# Editing an antibody Fv against a KTSC domain-containing protein

The target is a KTSC domain-containing protein from Gammaproteobacteria, and the sequence used here may be one domain of it.

Target sequence: MTEWVSVSSTAICRIGYDAESMRMYIDFKDSDPVYTFCRVPENVFREFISARSVGRYYHQYIKDRYDC

Starting antibody Fv: VH: EVQLVESGAEVKKPGASVKVSCKASGYTSTNYFMHWVRQAPGQRLEWMGWIYFYSGTTKYSQKFQDRVTITRDTSASTAYMELSSLRSEDTAIYYCAREPPVTPGVPPDGLYNVMAYWGQGTLVTVSS VL: QSALTQPASVSGSPGQSITISCTGTSSDIGSGSRLSWFQQHPGKAPKLMLYDASKRPSGVSSRFSGSKSGNTASLTISGLQAEDEADYYCSSFIKGEDPVFGGGTKLTVL

The two are predicted to dock like this:
């Protein structure tokens, strides 16, 4: 089951996570497709959605690290 | 220092199952991926699957998905690989291999998504 | 079936440099892929020599270097020594989830 969280960000609408597959999904404001990320630990997802700046967190810790 | 110690060599008949263990020491985190990789005599390394040790979530190679089960016991810091319906071509050395742990909020140092630590290997011989 | 292609063998004399190639698809070796190199002596477990195509973990000699261009990664061993005689494997993650290994290259030091 995918847990979706709406976030307050200029670049990201919402973030989804499926713990059974360890897949994370990001719905960006300026893009039609939802992007899939693979082998994402749940604690990374939890920190991501709780970050002071979700956009900065993405750039620093997610981008180019969990690509499928 | 991280050490992975596997269980001893096994001799099996076709049709049986084998369960290999891999005990991690020198480390207390559970936020890491553990892989199982085998190597038949004179052959290449062959990936079988991984387990995320914290949650027990697994992914299996398409080749092995019908016969392999990977589990873990967090209190024993031990992962297990069970291969069923053994055939002579399953004769191989079976390795566990571990990725460095994931620490949230710490930038990866680049040693991430890589099989950095390996067990000594477990020889499984399947003979009729 | 084979995801990553390596030469079956290479050889060199002590003190020389040799290069081992690893060729795959753009998704296997191209931008964003996480390519590793492993050394395996007979009867021993593989040892990580390079990660991210070119980075060395602590304890690996600077004689080992790596590069990536297009769909080919290269492992270069300079100042070849007798103990470098081993099998060498490249590895990458297919679609970020499934590791795959090359067929391996036997290095002989003459």
């Amino acid at each position: 089951m995918t847990e979706w969280v709406s976030v307050s960000s200029t670049a990201i609408c919402r973030i989804g996570y499926d713990a059974e597959s360890m897949r994370m999904y990001i719905d960006f404001k300026d893009s039609d497709p939802v992007y899939t990320f693979c082998r994402v630990p749940e604690n990374v997802f939890r920190e991501f959605i709780s970050a002071r700046s979700v956009g900065r967190y993405y750039h620093q810790y997610i981008k180019d690290r969990y690509d499928c | 220092e991280v050490q992975l110690v596997e269980s001893g060599a096994e001799v099996k008949k076709p049709g049986a199952s084998v369960k290999v263990s891999c005990k991690a020491s020198g480390y207390t985190s559970t936020n890491y991926f553990m892989h199982w990789v085998r190597q038949a005599p004179g052959q290449r390394l062959e990936w079988m699957g991984w387990i995320y040790f914290y949650s027990g979530t697994t992914k299996y190679s398409q080749k092995f998905q019908d016969r392999v089960t990977i589990t873990r016991d967090t209190s024993a810091s031990t992962a297990y690989m069970e291969l069923s319906s053994l055939r002579s071509e399953d004769t191989a050395i079976y390795y566990c291999a571990r990725e460095p742990p994931v620490t949230p909020g710490v930038p990866p140092d680049g040693l991430y998504n890589v099989m950095a630590y390996w067990g000594q290997g477990t020889l499984v011989t399947v003979s009729s | 079936q084979s995801a990553l292609t390596q030469p079956a063998s290479v050889s060199g004399s002590p003190g020389q440099s040799i290069t081992i190639s690893c060729t795959g698809t753009s998704s296997d070796i191209g931008s964003g892929s996480r390519l590793s190199w492993f050394q395996q002596h007979p009867g021993k477990a593989p040892k990580l020599m390079l990660y991210d195509a070119s980075k060395r973990p602590s304890g690996v000699s600077s004689r080992f270097s790596g590069s990536k261009s297009g769909n080919t990664a290269s492992l270069t061993i300079s100042g070849l020594q007798a103990e470098d005689e081993a099998d060498y494997y490249c590895s990458s993650f297919i679609k970020g989830e499934d590791p795959v290994f090359g067929g391996g290259t036997k290095l002989t030091v003459l």

The site combines helix residues such as Asn43, Glu47 and Tyr61, the strand residues Met22 and Cys38, and loop residues including Arg39, Pro41 and the stretch from Asp64 to Cys68. Target residues carry no prefix, while H: and L: mark the antibody's heavy and light chains. Numbering runs sequentially along each chain and follows no antibody scheme.

Every structure and effect described here comes from a computer prediction of the interface, not from measurement. Each variant is built on and compared with the template, the best design so far, which is initially the starting Fv.

1. The edit L:F93L, in CDR-L3, is predicted to be very harmful. In the template, L:Phe93 lies against Arg39, but with leucine the model cannot place the antibody reliably. An aromatic ring offers arginine a flat face that leucine lacks, which may explain the loss. The template stays.

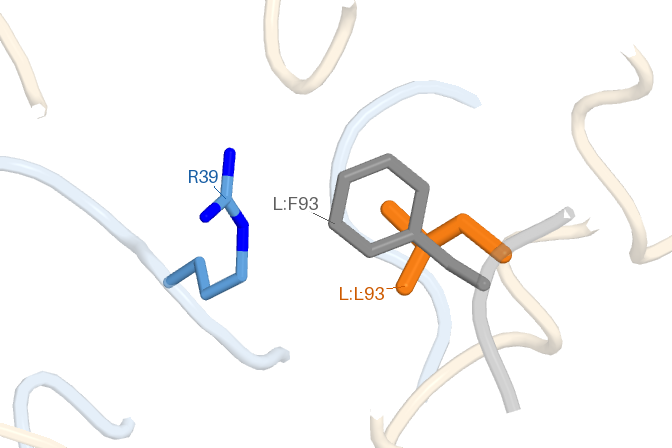
L:F93L overlaid on the template's pose near Arg39, with the old side chain gray, the new one orange and target residues blue. Dashes in these pictures mark polar contacts in a single prediction; only those that persist from model to model count as bonds in the text.

2. With L:I94V and L:K95L, both in CDR-L3, the modelled interface improves. L:Lys95 only grazes Cys38 and Cys68, whereas L:Leu95 nestles against Arg39 and Tyr66, and L:Val94 gains a faint touch on Cys68. Replacing a positive charge near an arginine with a hydrophobic group plausibly helps, though neither edit is tested alone. The gain comes even though L:Glu97 loses its salt bridge to Arg23 and its contact with Cys38, and H:Pro107 loosens from Tyr61. Both edits enter the template.

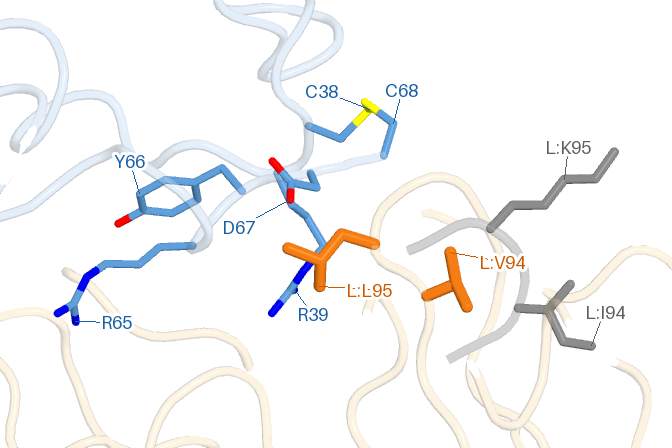
L:K95L and L:I94V on the new pose, with Cys38, Arg39, Tyr66 and Cys68.

3. Combining H:Y54Q in CDR-H2 with H:P107V in CDR-H3 gives a variant that underperforms badly in silico. H:Tyr54 only brushes Glu42, as H:Pro107 does Tyr61, yet the variant has no dependable binding pose. Such light contacts do not explain the result, although proline may help shape the loop. Neither edit is kept.

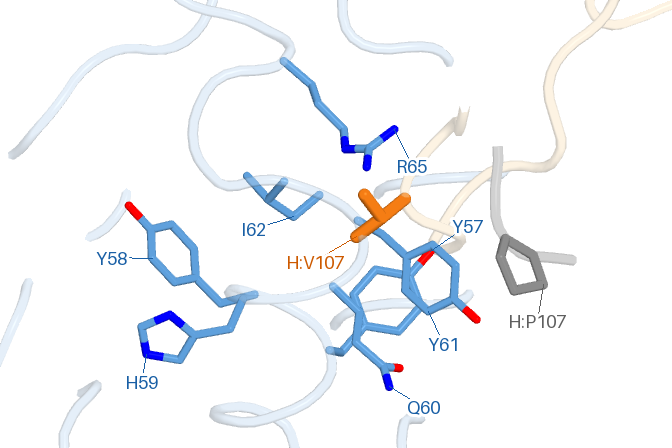
H:P107V overlaid on the template's pose near Tyr57, Tyr61 and Arg65.

4. H:Y52Q in CDR-H2 and H:P108L in CDR-H3 together make the antibody much less likely to bind, by the model. The ring of H:Tyr52 covers Met22 and Pro41, while H:Pro108 just reaches Arg65. After the edits, the antibody's position is uncertain. Flexible, polar glutamine seems a poor cover for two nonpolar residues, but losing the proline could also matter. Both edits are dropped.

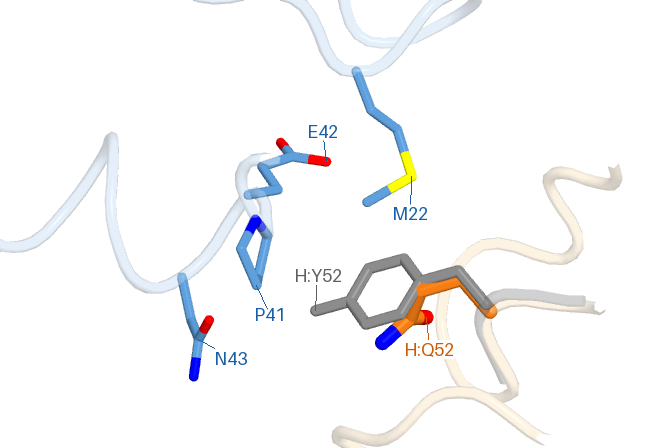
H:Y52Q overlaid on the template's pose near Met22, Pro41 and Asn43.

5. Under H:V102T, in CDR-H3, the modelled interface deteriorates sharply. H:Val102 rests on Pro41, and the threonine variant yields no trustworthy pose. The two side chains have almost the same shape, with a hydroxyl replacing one methyl, so this spot probably calls for a nonpolar group. Valine stays.

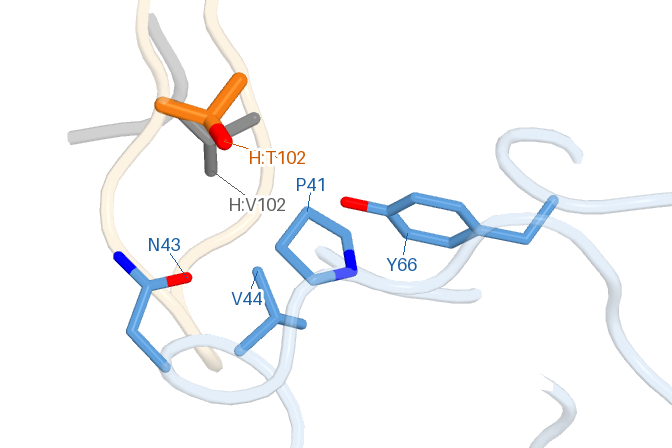
H:V102T overlaid on the template's pose near Pro41, Val44 and Tyr66.

6. The CDR-L3 pair L:F93I and L:G96L strongly underperforms in silico. L:Leu96 sits against Cys38 and Cys68, which glycine hardly reaches, but L:Ile93 fails to keep the phenylalanine's contact with Arg39. Together with variant 1, this suggests that aliphatic side chains cannot replace the ring, though the leucine may carry its own cost. The template is unchanged.

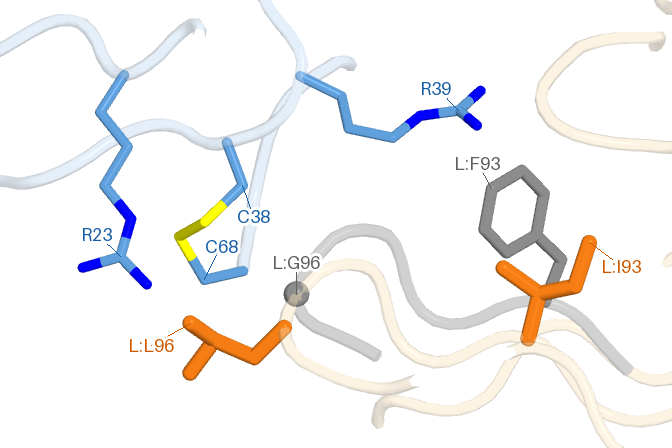
L:G96L and L:F93I with Cys38, Arg39 and Cys68.

7. H:E99N and H:P104H, both in CDR-H3, are predicted to be severely harmful together. H:Glu99 forms a salt bridge with Arg39, and H:Pro104 leans on Asn43 and Glu47. The model finds no convincing arrangement for the variant. Neutral asparagine cannot balance the arginine's charge, which is a likely cause, but the bulkier histidine may contribute. Neither is carried forward.

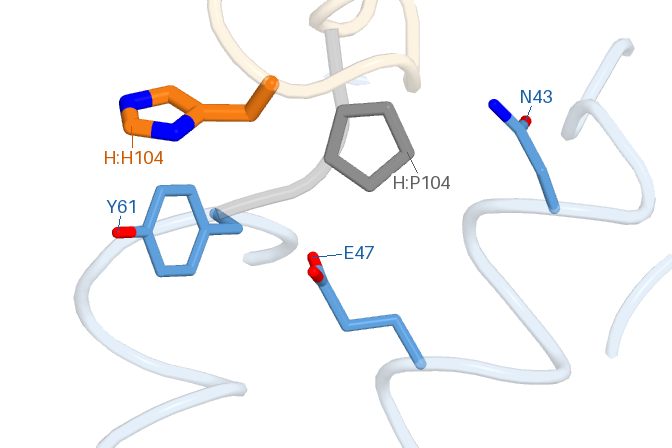
H:P104H overlaid on the template's pose near Asn43, Glu47 and Tyr61.

8. H:Y54F in CDR-H2 and L:R34K in CDR-L1 are predicted to be harmless but bring no gain. Either ring at H:54 only skims Glu42, and neither basic residue at L:34 engages the target consistently. Elsewhere, H:Pro107 and a backbone hydrogen bond from H:Gly105 pick up Tyr61, without net benefit. Conservative swaps at these marginal positions appear to be tolerated, and the template stays.

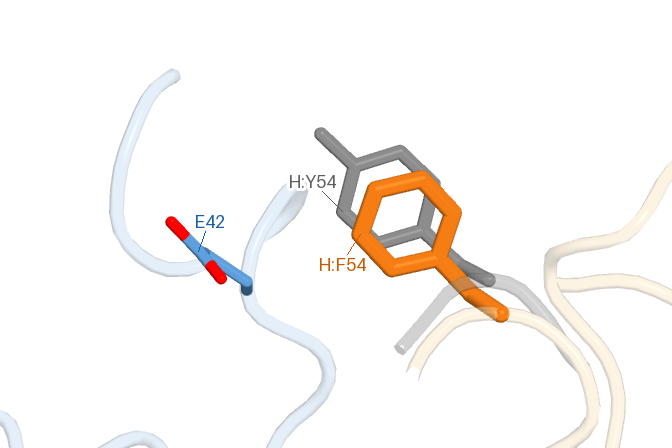
H:Y54F beside Glu42.

9. With H:W50E and H:Y52V in CDR-H2, binding becomes far less likely, by the model. H:Trp50 spans Met22 and Arg39, and H:Tyr52 spans Met22 and Pro41. The variant has no well-defined pose. Glutamate could in principle pair with Arg39, but removing two large rings probably leaves Met22 poorly covered. Both edits are discarded.

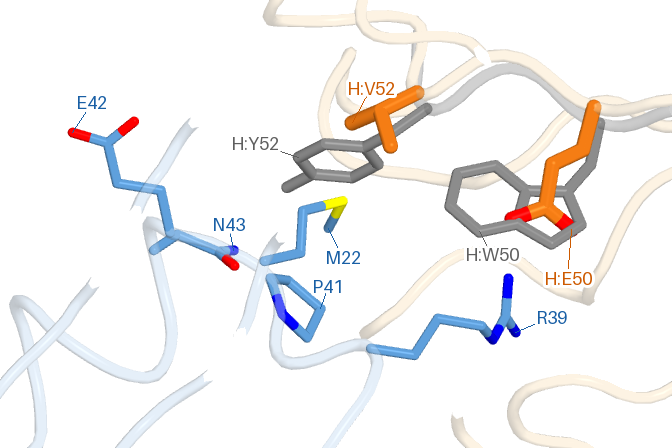
H:Y52V and H:W50E overlaid on the template's pose near Met22, Arg39 and Pro41.

10. On its own, H:Y52I makes the modelled interface deteriorate drastically. The tyrosine's contacts with Met22 and Pro41 give way to an uncertain placement of the antibody. Because isoleucine is hydrophobic, that property alone seems insufficient here. A need for tyrosine's broad ring would also fit the glutamine and valine variants. H:Tyr52 remains.

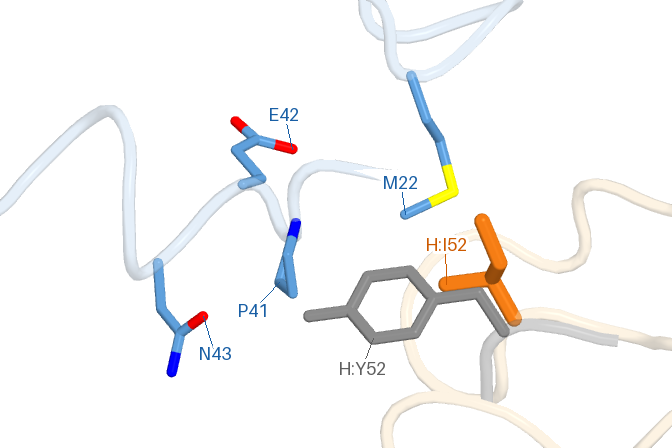
H:Y52I overlaid on the template's pose near Met22, Pro41 and Asn43.

11. The variant carrying H:F33Y in CDR-H1 and L:V94G in CDR-L3 underperforms by a wide margin in silico. H:Tyr33 keeps the phenylalanine's contacts with Met22 and Arg39 and adds a hydrogen bond to the Arg39 backbone, while H:Pro107 settles on Tyr61. However, L:Gly94 loses valine's light touch on Cys68, and H:Asn31 loses its contact with Asn43. These changes do not readily explain so large a drop, though glycine may loosen CDR-L3. An extra hydrogen bond is no guarantee of improvement, and neither edit is kept.

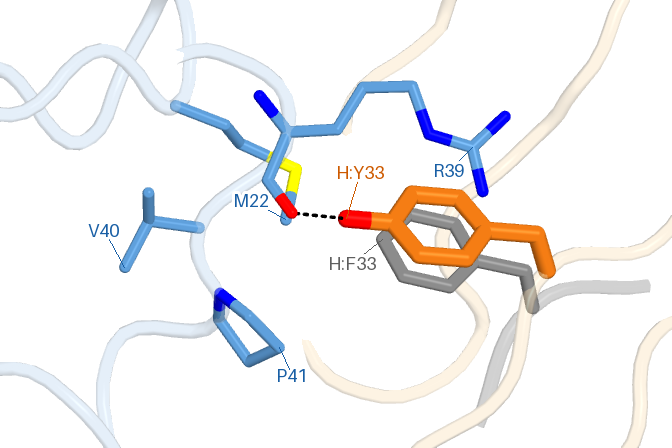
H:F33Y with Met22, Arg39 and Pro41.

12. H:N31T, in CDR-H1, is predicted to be highly harmful. H:Asn31 lies against Asn43, and with threonine the model cannot settle on a pose. A shorter side chain that branches near the backbone may reach Asn43 poorly or disturb the loop. The edit is set aside.

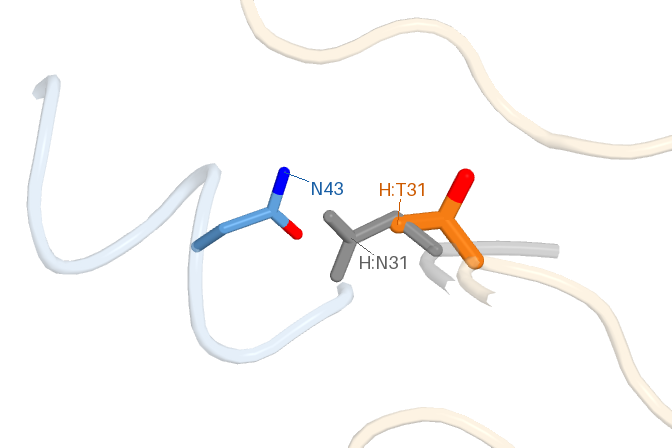
H:N31T beside Asn43.

13. When H:F33Q in CDR-H1 joins H:W50I in CDR-H2, the antibody is much less likely to bind, by the model. Both original rings press on Met22 and Arg39, and no reliable pose survives their replacement. The edits cannot be separated, but the result echoes variant 9 in suggesting that this patch needs aromatic cover. The template is retained.

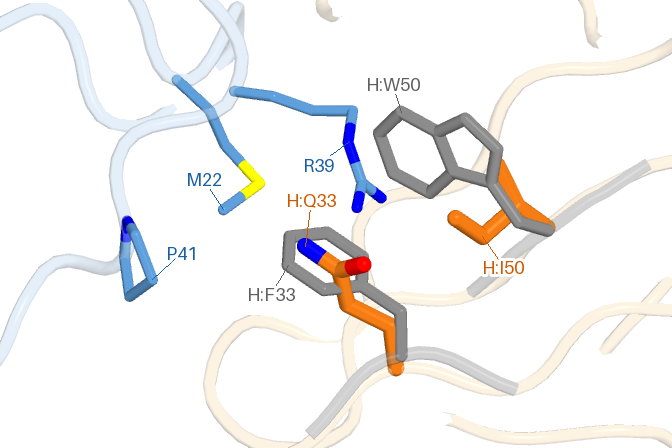
H:F33Q and H:W50I overlaid on the template's pose near Met22, Arg39 and Pro41.

14. With H:N31F in CDR-H1 and H:P104S in CDR-H3, the variant outperforms the template in silico. H:Phe31 keeps the contact with Asn43, now using a larger surface. Where proline simply rests on Asn43 and Glu47, H:Ser104 hydrogen-bonds to Glu47 and contacts Tyr57. H:Tyr52 also gains a hydrogen bond to Asn43. A small hydroxyl donor suits a carboxylate, and a ring may cover Asn43 better, but the credit belongs to the pair. Both edits join the template.

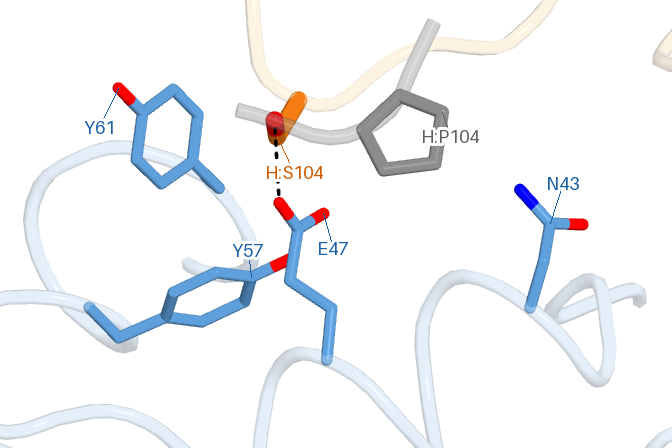
H:P104S with Asn43, Glu47, Tyr57 and Tyr61.

15. After the CDR-L3 edit L:G96F, the modelled interface deteriorates severely. L:Gly96 sits at the fringe of Cys38 and Cys68, and phenylalanine leaves the pose unresolved. The loop may need glycine's backbone freedom or small size, which would also fit the result with leucine in variant 6. Glycine stays.

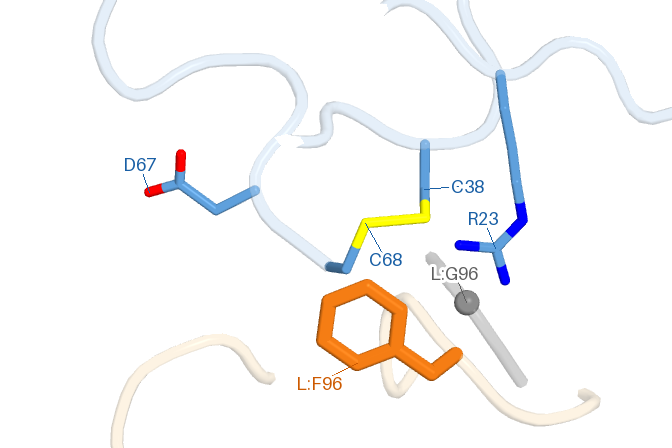
L:G96F overlaid on the template's pose near Arg23, Cys38 and Cys68.

16. L:F93Y and L:L95K, in CDR-L3, are together predicted to be very harmful. In the template, L:Phe93 meets Arg39, and L:Leu95 fits against Cys38, Arg39 and Tyr66. The variant cannot be positioned with any certainty. Lysine returns a positive charge to the neighborhood of Arg39, but the starting design holds a pose with that lysine, so the added hydroxyl at L:93 is also suspect. Both edits are dropped.

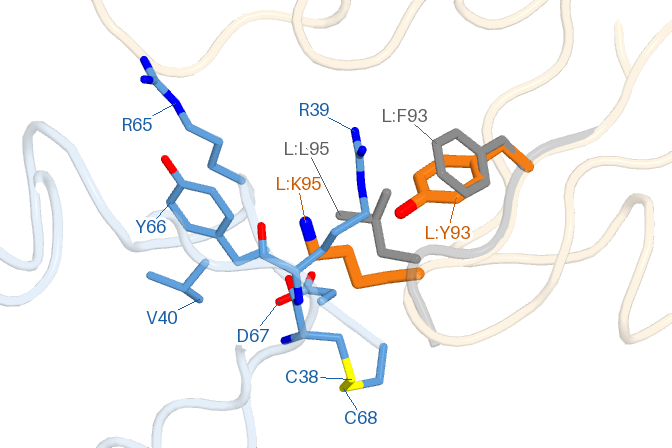
L:L95K and L:F93Y overlaid on the template's pose near Cys38, Arg39 and Tyr66.

17. H:T57V, in CDR-H2, is predicted to be helpful. Both threonine and valine contact Met22, and H:Phe33 now also reaches Pro41. Trading a hydroxyl for a methyl preserves the shape and probably gives methionine a better nonpolar partner. This mirrors variant 5, where the opposite swap beside Pro41 is predicted to be harmful. The edit enters the template.

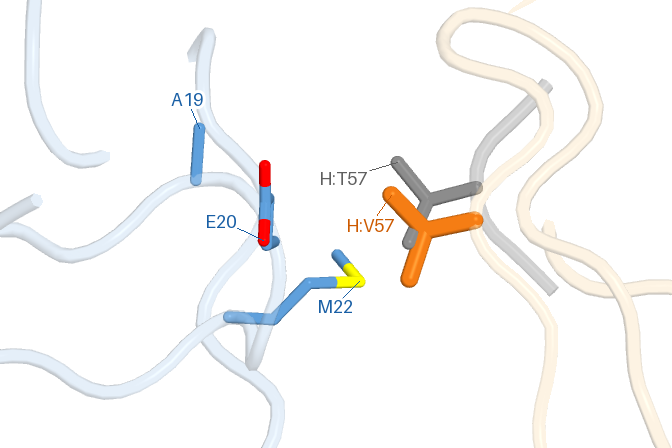
H:T57V with Ala19, Glu20 and Met22.

## The resulting design

Variant 17 is the best design overall, carrying H:N31F, H:T57V, H:P104S, L:I94V and L:K95L. It far outperforms the starting Fv in silico, and the model is confident of its interface.

Final sequence: VH: EVQLVESGAEVKKPGASVKVSCKASGYTSTFYFMHWVRQAPGQRLEWMGWIYFYSGVTKYSQKFQDRVTITRDTSASTAYMELSSLRSEDTAIYYCAREPPVTSGVPPDGLYNVMAYWGQGTLVTVSS VL: QSALTQPASVSGSPGQSITISCTGTSSDIGSGSRLSWFQQHPGKAPKLMLYDASKRPSGVSSRFSGSKSGNTASLTISGLQAEDEADYYCSSFVLGEDPVFGGGTKLTVL

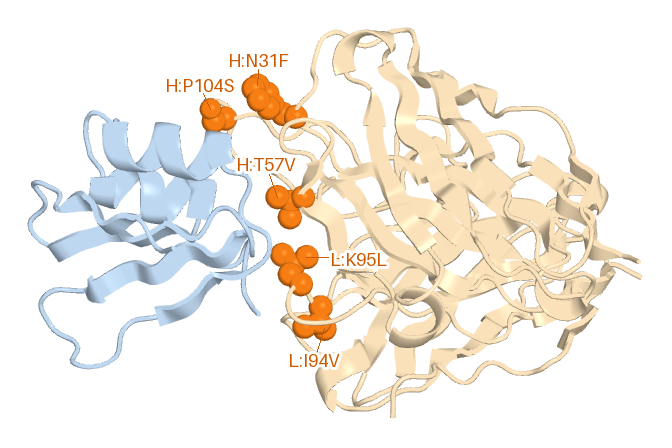
The whole final complex, with the target pale blue, the antibody pale orange and side chains that differ from the start as orange spheres.

## What the target wants from a binder

The predictions favor a binder centered on Met22, Arg39 and Pro41. Aromatic rings at H:Phe33, H:Trp50 and H:Tyr52 cover this patch, with small nonpolar side chains at H:Val57 against Met22 and H:Val102 against Pro41. Arg39 also takes a salt bridge from H:Glu99, a hydrogen bond from H:Asn113 and the ring of L:Phe93, while hydrophobic L:Leu95 lies against it, Cys38 and Tyr66.

Around that core, the model favors the combination of H:Phe31 on Asn43 and a small donor, H:Ser104, facing Glu47. H:Tyr52 hydrogen-bonds to Asn43 and the H:Gly105 backbone to Tyr61, while H:Tyr112 and H:Asn113 hold Arg65.

The predictions argue most directly against aliphatic replacements for H:Tyr52 or L:Phe93, threonine at H:31 or H:102, and a bulky ring in place of L:Gly96. With less certainty, because the edits come in pairs, they also discourage removing the rings at H:33 and H:50, the charge at H:99 or the prolines at H:107 and H:108.